User: I have a 90-residue minibinder for a ribonuclease inhibitor-like protein (isoform X1) from Ctenopharyngodon idella. How does it sit?

Target: MRLEWCSLTGQCCEIVASVLQSSNSRLIELDMSYNNIWDSGVKLLSDGLMSPNCQLEILRLSGCKVANEGCIYLASALRSNPSHLRELELTCNLLGESGVKMFSDLLNDPNCSLNKLEYVEK

Starting design: MEEELGGIKLKLRKPTKEQKELLKKLFKEILKEAIESGLKASVASKINEGDYSYIEFIPNKDSGYFYLKDNEEEILNMIDFLIETLDEEN

This is the structural model for those sequences.
């Protein structure tokens, strides 16, 4: 099997977090799908997402090896900065029922802008 | 069965000068990681559309004409050029 990934390391995730944290961040949509980011990379991205400067509206992380711990990081970030992210795509990851449930609670939260979550395994 | 190849796609409003430097750093790091992973051909593209710019880096493993390792300097110059030409916030 010849599968070739643009494997984004923690350095790339850390730089992306810096873009999200920059003053009045101009990044609106980010798609990092099909990179081996893992929960550790999601933690770094979540540091950016929770910044009050972050105005990201759409985040796609399909096929990124995200598991339940990554979902905890993402949900915590969205609770800390709930006003901008509207769409989160997490298909083709390693989510368990408890991770998915955390996002269902956010979808019902009137203080959270998140209104579209994709997570179904294909 | 083959999986889709990773990459990065961004949509942003007019970046500041500071954000342009961060974007240059990001895409240079992505190129470094792609070369270390043995990837062939990468495409960085920019489209200005109204208030938004779109930037992407998508691996192209079938491009025998465009090898990342053999073209690193040209790709770095292209990255710098593409980011510098983004419409800038005053």

Model: All structures and binding outcomes here are computed rather than measured. The binder's first strand pairs with the target's backbone at Arg26, Ile28, Glu29 and Asp31. Its first helix lays Leu22 and Leu26 against the target helix spanning Gln11 to Val19. On either side, binder Gln19 hydrogen-bonds to target Ser22 and Ser23, and binder Glu33 to target Thr9.

User: What does the mutant E3R+L12A do? Binder Glu3 rests on target Trp5, and binder Leu12 on target Leu27.

Model: Computed binding goes down sharply, with no reliable pose. Alanine probably leaves a hydrophobic gap beside the paired strands, though the charge reversal may also contribute.

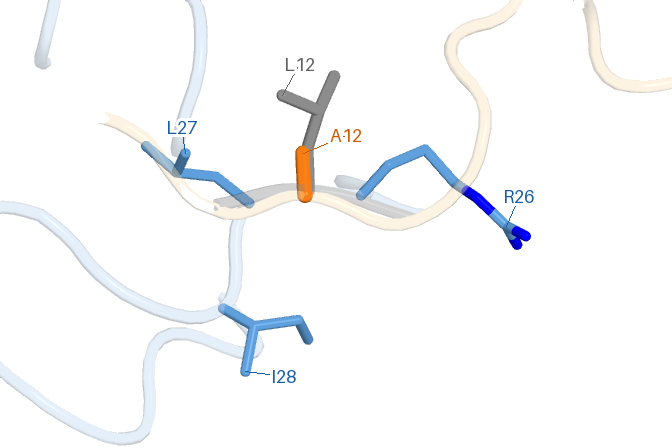
L12A near target Arg26, Leu27 and Ile28, with the old side chain gray, the new one orange and target residues blue. Dashes in these pictures mark polar contacts in a single prediction; the description keeps to bonds found in a majority of the models.

User: And E2W+P15W? These binder loop residues only graze target Arg2 and Arg26, respectively.

Model: Computed binding goes far down. The complex cannot be placed with confidence, and such faint original contacts don't explain why.

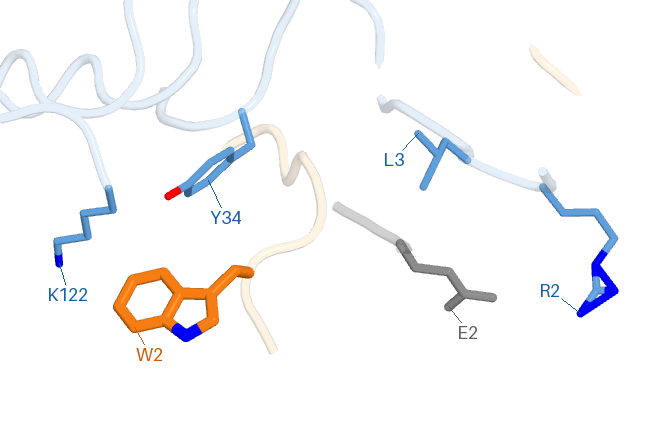
E2W, overlaid on the earlier pose, near target Arg2, Leu3 and Tyr34.

User: What about E2K+L26K? Besides binder Glu2's brush with target Arg2, binder Leu26 nestles against target Cys12, Ile15 and Val16.

Model: Computed binding goes down. The binder shifts: its Lys26 lies along target Ile15 and Val19 and hydrogen-bonds to Ser18, while its Lys2 finds no lasting partner. Binder Leu22 loses its packing too. A charged tip probably fits poorly on this hydrophobic patch.

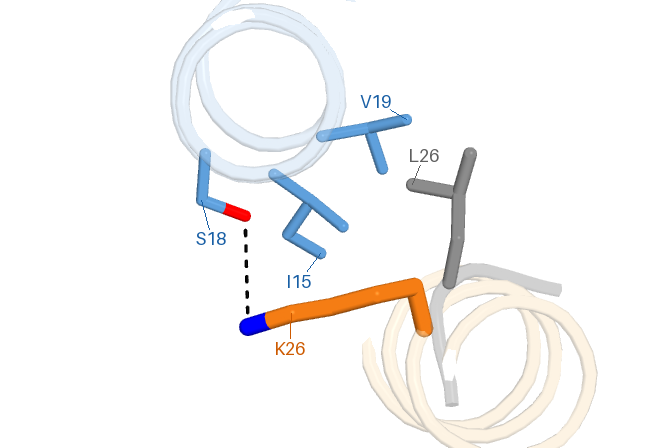
L26K near target Ile15, Ser18 and Val19, with the old binder overlaid on the new pose.

User: How does L22Y+L26Y fare? Binder Leu22 touches target Ser18 and Val19, next to the patch under binder Leu26.

Model: There is a large drop in computed binding, and no trustworthy pose. Two aromatic rings may be too bulky to fit between the helices.

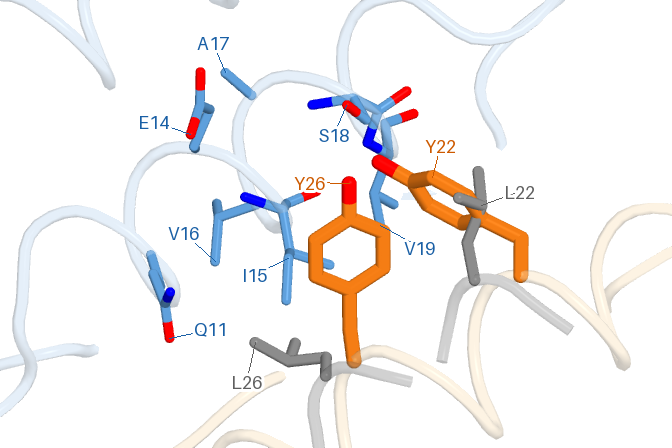
L22Y+L26Y, overlaid on the earlier pose, near target Ile15, Val16, Ser18 and Val19.

User: What of E2S+L26K, replacing the binder residues by target Arg2 and on target Cys12, Ile15 and Val16?

Model: Computed binding goes down steeply, leaving the pose uncertain. Lys26 is again the likely burden, but the contacts don't explain why this pair does worse than E2K+L26K.

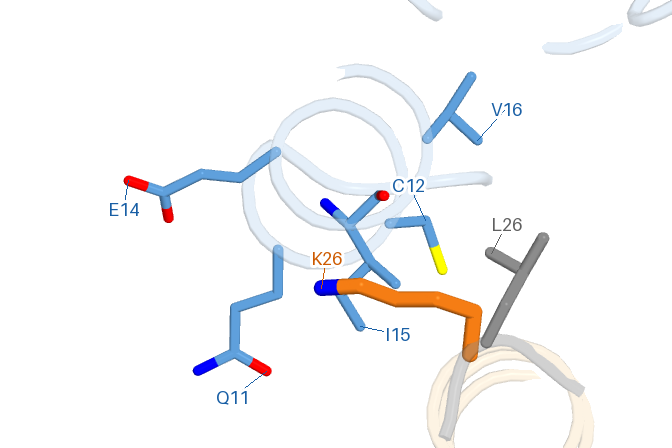
L26K, overlaid on the earlier pose, near target Cys12, Ile15 and Val16.

User: And I8Q+L26K? Binder Ile8 leans on target Leu30 and Met32, while binder Leu26 covers the target helix.

Model: Down goes computed binding, by a wide margin, with no dependable pose. Making two hydrophobic contacts polar may weaken the strand and helix contacts together.

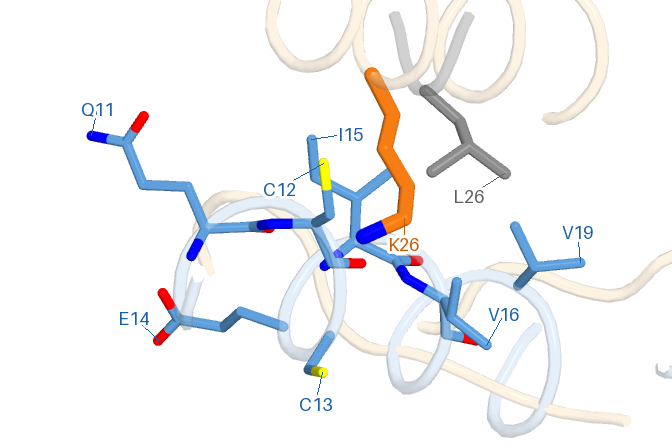
L26K, overlaid on the earlier pose, near target Cys12, Ile15, Val16 and Val19.

User: What happens with A34Y+L39F? Neither binder residue has a consistent contact with the target.

Model: Computed binding goes up, making this the best design so far, and both edits carry forward. Neither ring shows a stable target contact in this prediction, so the cause is unclear. They might add hydrophobic surface at the interface's edge or firm up the binder.

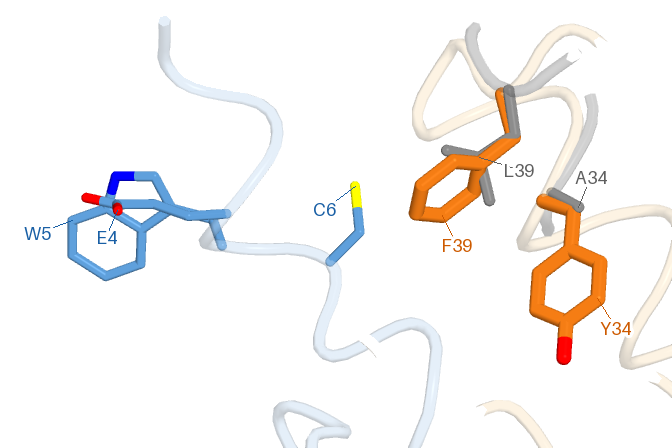
A34Y+L39F near target Glu4, Trp5 and Cys6.

User: On that background, what about Q19E+I30A? Binder Gln19 hydrogen-bonds to target Ser22 and the backbone of Ser23 and Asn24, and touches Arg26. Binder Ile30 contacts target Cys12.

Model: This mutant sends computed binding up and becomes the best design so far, so later mutants keep all four edits. Binder Glu19 hydrogen-bonds to target Ser25 and the Arg26 backbone, and packs against Val19. Binder Ala30 only skims target Leu8 and Cys12, and binder Ile8 leaves target Leu30 and Met32. A carboxylate plausibly suits the loop's hydrogen-bond donors and nearby arginine, but the two edits' effects can't be separated.

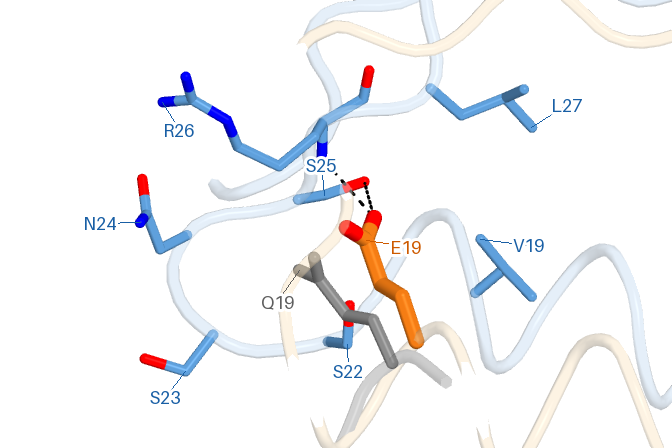
Q19E near target Val19, Ser22, Ser25 and Arg26.

User: How about M1D+L10V? Binder Met1 has no regular partner, and binder Leu10 sits on target Leu27.

Model: Computed binding goes down. Binder Val10 still reaches target Leu27, and binder Asp1 stays unengaged. The shorter, branched valine may fill the space less well.

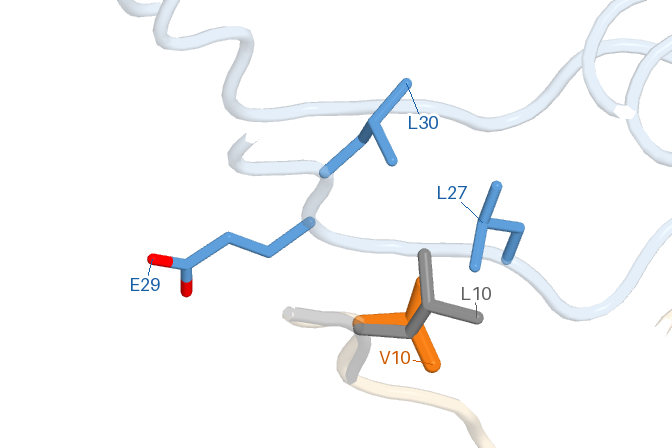
L10V near target Leu27, Glu29 and Leu30.

User: And L12N+Y52R? Binder Leu12 contacts target Leu27, while binder Tyr52 just brushes target Ile28.

Model: The result is a steep fall in computed binding, without a credible pose. As with alanine, asparagine at binder position 12 removes hydrophobic cover from target Leu27, a plausible cause, though Y52R could matter too.

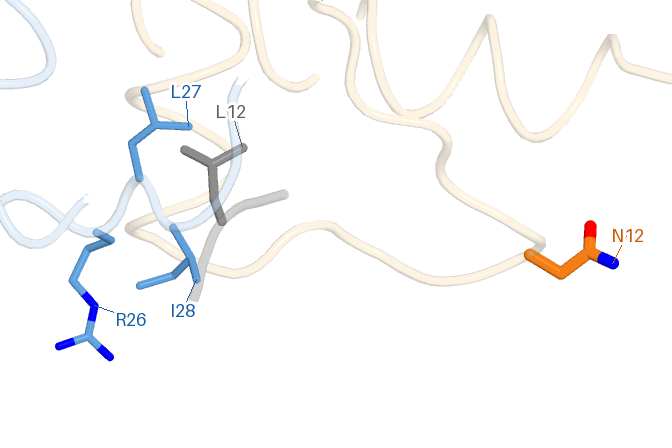
L12N, overlaid on the earlier pose, near target Arg26, Leu27 and Ile28.

User: What does L10I+E19K do? Binder Leu10 meets target Leu27, and binder Glu19 hydrogen-bonds to target Ser25 and Arg26.

Model: Computed binding goes down heavily. Binder Ile10 touches target Leu27 and Leu30, while binder Lys19 moves its hydrogen bonds to target Ser22, Ser23 and Asn24. Binder Arg13 also loses a hydrogen bond to target Arg26. Positive charge near that arginine is probably unfavorable, although isoleucine may share the blame.

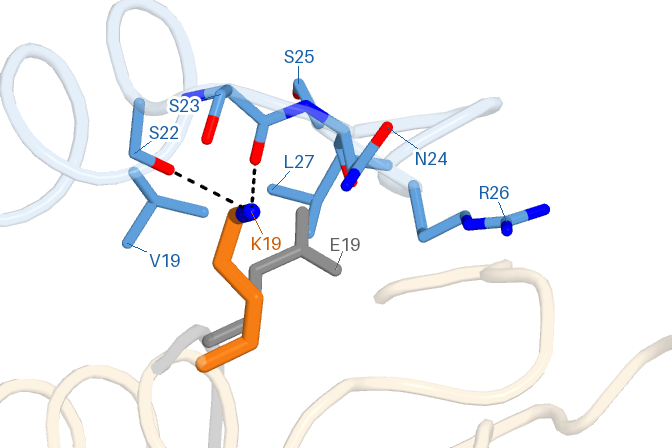
E19K near target Ser22, Ser23, Asn24, Ser25 and Arg26.

User: What about G7S+L10V? Binder Gly7's backbone hydrogen-bonds to target Asn35, and binder Leu10 rests on target Leu27.

Model: It takes computed binding down. Binder Ser7 keeps that bond and adds a backbone bond to target Ser33, and binder Val10 still touches target Leu27. Both mutants carrying L10V decline, which suggests that valine is the cost.

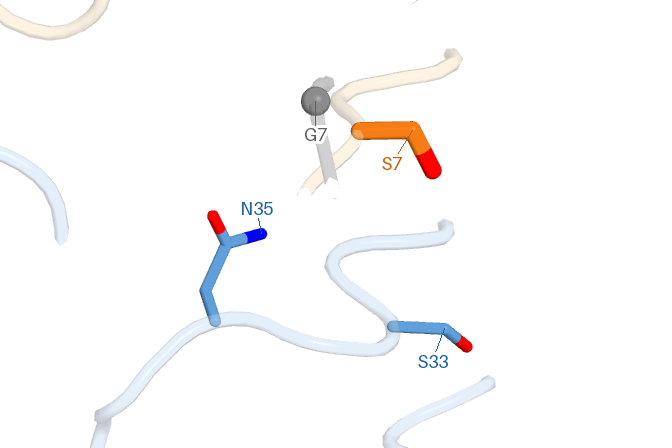
G7S near target Ser33 and Asn35.

User: And R13K+E33Q? Binder Arg13 bonds through its backbone to target Arg26, with their positive charges close. Binder Glu33 touches target Leu8 and hydrogen-bonds to Thr9.

Model: Computed binding stays about level, so the best design so far stands. Binder Lys13 keeps the backbone bonds, and binder Gln33 keeps both bonds to target Thr9. Position 33 seems to need hydrogen bonding more than charge.

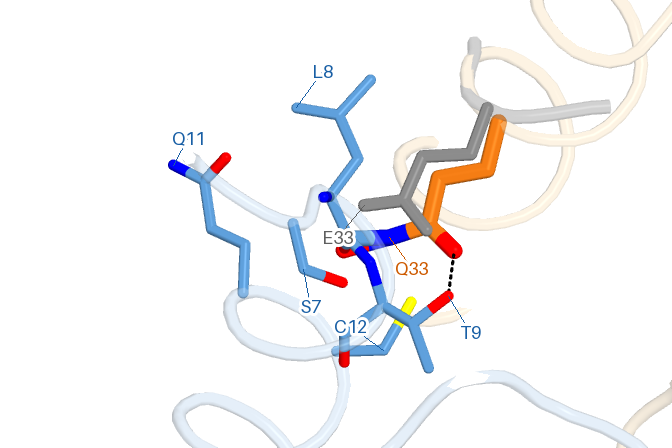
E33Q near target Leu8 and Thr9.

User: How does L22F+Y34K turn out? Binder Leu22 lies on target Ser18 and Val19. In the current design's model, binder Tyr34 contacts target Cys6 and Leu8.

Model: Computed binding goes a long way down, and no pose is convincing. A ring at binder position 22 may again crowd the helices, while lysine at 34 gives up aromatic packing. Either could be responsible.

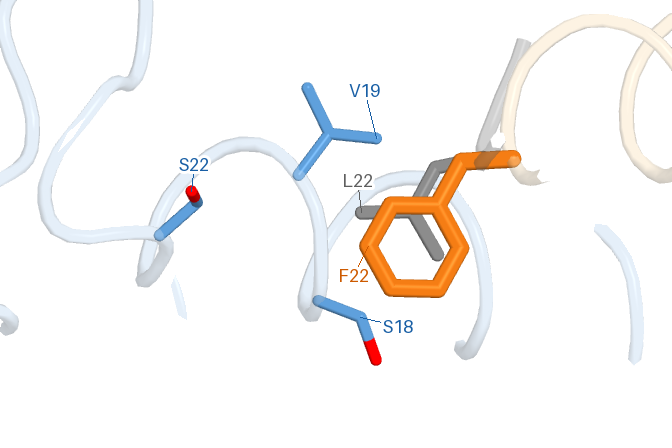
L22F near target Ser18, Val19 and Ser22.

User: What of L26I+P59F? Binder Leu26 covers target Cys12, Ile15 and Val16, and binder Pro59 touches target Cys6.

Model: A large loss of computed binding follows. Binder Ile26 keeps target Ile15 and Val16 but misses Cys12, and binder Phe59 makes no persistent contact. The salt bridge from binder Lys11 to target Glu29 also disappears. Leucine's exact shape may matter, though replacing proline could also disturb the binder.

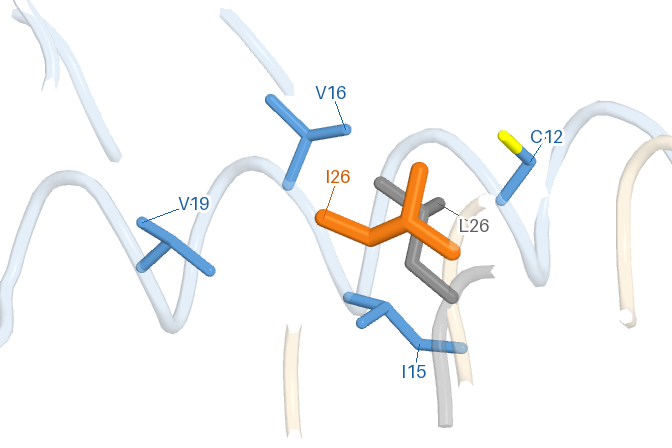
L26I near target Cys12, Ile15 and Val16.

User: And L10D+E33R? Binder Leu10 packs against target Leu27, and binder Glu33 hydrogen-bonds to target Thr9.

Model: Computed binding goes down sharply, with the placement unresolved. Aspartate would bring charge into a hydrophobic contact. Arginine, unlike glutamate or glutamine, probably cannot accept hydrogen bonds from target Thr9.

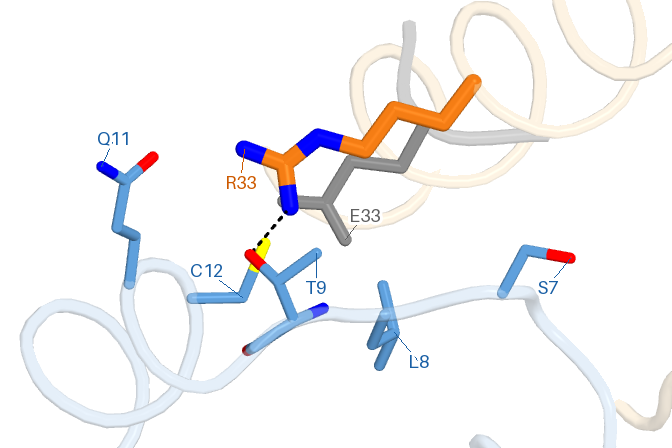
E33R near target Leu8 and Thr9.

User: What happens with G6F+E89Y? Binder Gly6 lightly touches target Cys6 and Ser33 through Asn35. Binder Glu89 now only grazes target Asn24 and Arg26.

Model: Computed binding ends far down. Binder Phe6 gains packing on target Tyr34, but binder Tyr89 has no settled contact, and binder Arg13 loses a hydrogen bond to target Arg26. The loop may need glycine's flexibility, or the acid near Arg26 may help; the contacts don't settle it.

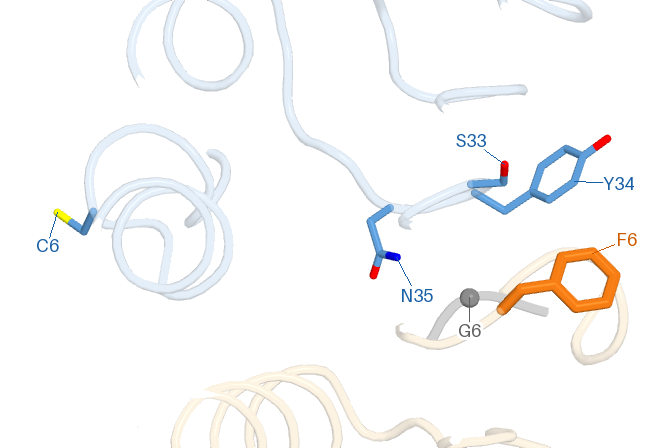
G6F near target Cys6, Ser33, Tyr34 and Asn35.

User: How about E3M+K11H? Binder Glu3 now skims target Met1. Binder Lys11 pairs with the backbone of target Ile28 and Glu29 and forms a salt bridge with the latter.

Model: Computed binding goes down greatly, and no reliable pose emerges. Histidine is shorter and mostly neutral, so it probably forfeits the salt bridge, though E3M isn't tested separately.

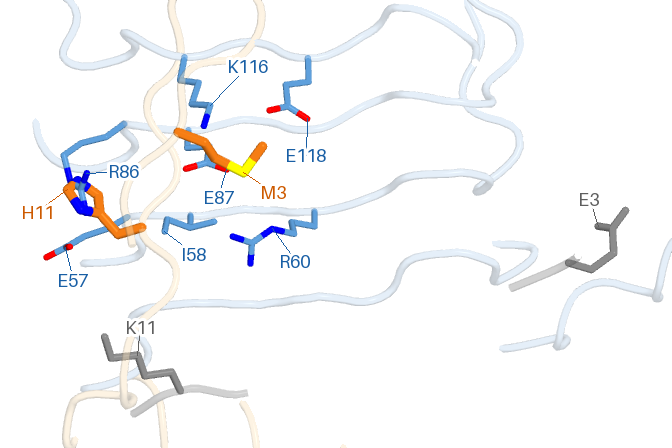
E3M+K11H, overlaid on the earlier pose, near target Glu57, Arg60, Arg86 and Glu87.

User: Which design is best overall?

Model: The one carrying Q19E+I30A+A34Y+L39F. Its computed binding is far above the starting design's, and its interface is confidently predicted.

Final design: MEEELGGIKLKLRKPTKEEKELLKKLFKEALKEYIESGFKASVASKINEGDYSYIEFIPNKDSGYFYLKDNEEEILNMIDFLIETLDEEN

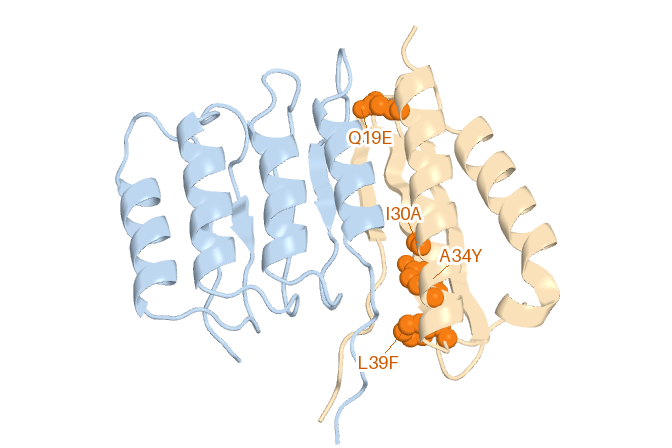
The final complex, with the target pale blue, the binder pale orange and side chains that differ from the start as orange spheres.

User: What does this target want from a binder?

Model: The predictions favor a strand paired along target Arg26 to Asp31, beside a helix covering target Cys12 to Val19. Since the edits come in pairs, single-position preferences are inferences.

On the binder's strand, they favor leucines at 10 and 12 against target Leu27, and Lys11 opposite target Glu29. Position 13 works through its backbone and appears to accept arginine or lysine.

On the binder's helix, they favor leucines at 22 and 26, Glu19 facing target Ser25 and Arg26, and glutamate or glutamine at 33 for target Thr9. Small Ala30 is accommodated, and binder Tyr34 and Phe39 both reach target Cys6 in the final model.

They disfavor shrinking, reshaping or charging those four leucines, placing aromatic rings at binder positions 22 or 26, and putting positive charge at 19 or 33.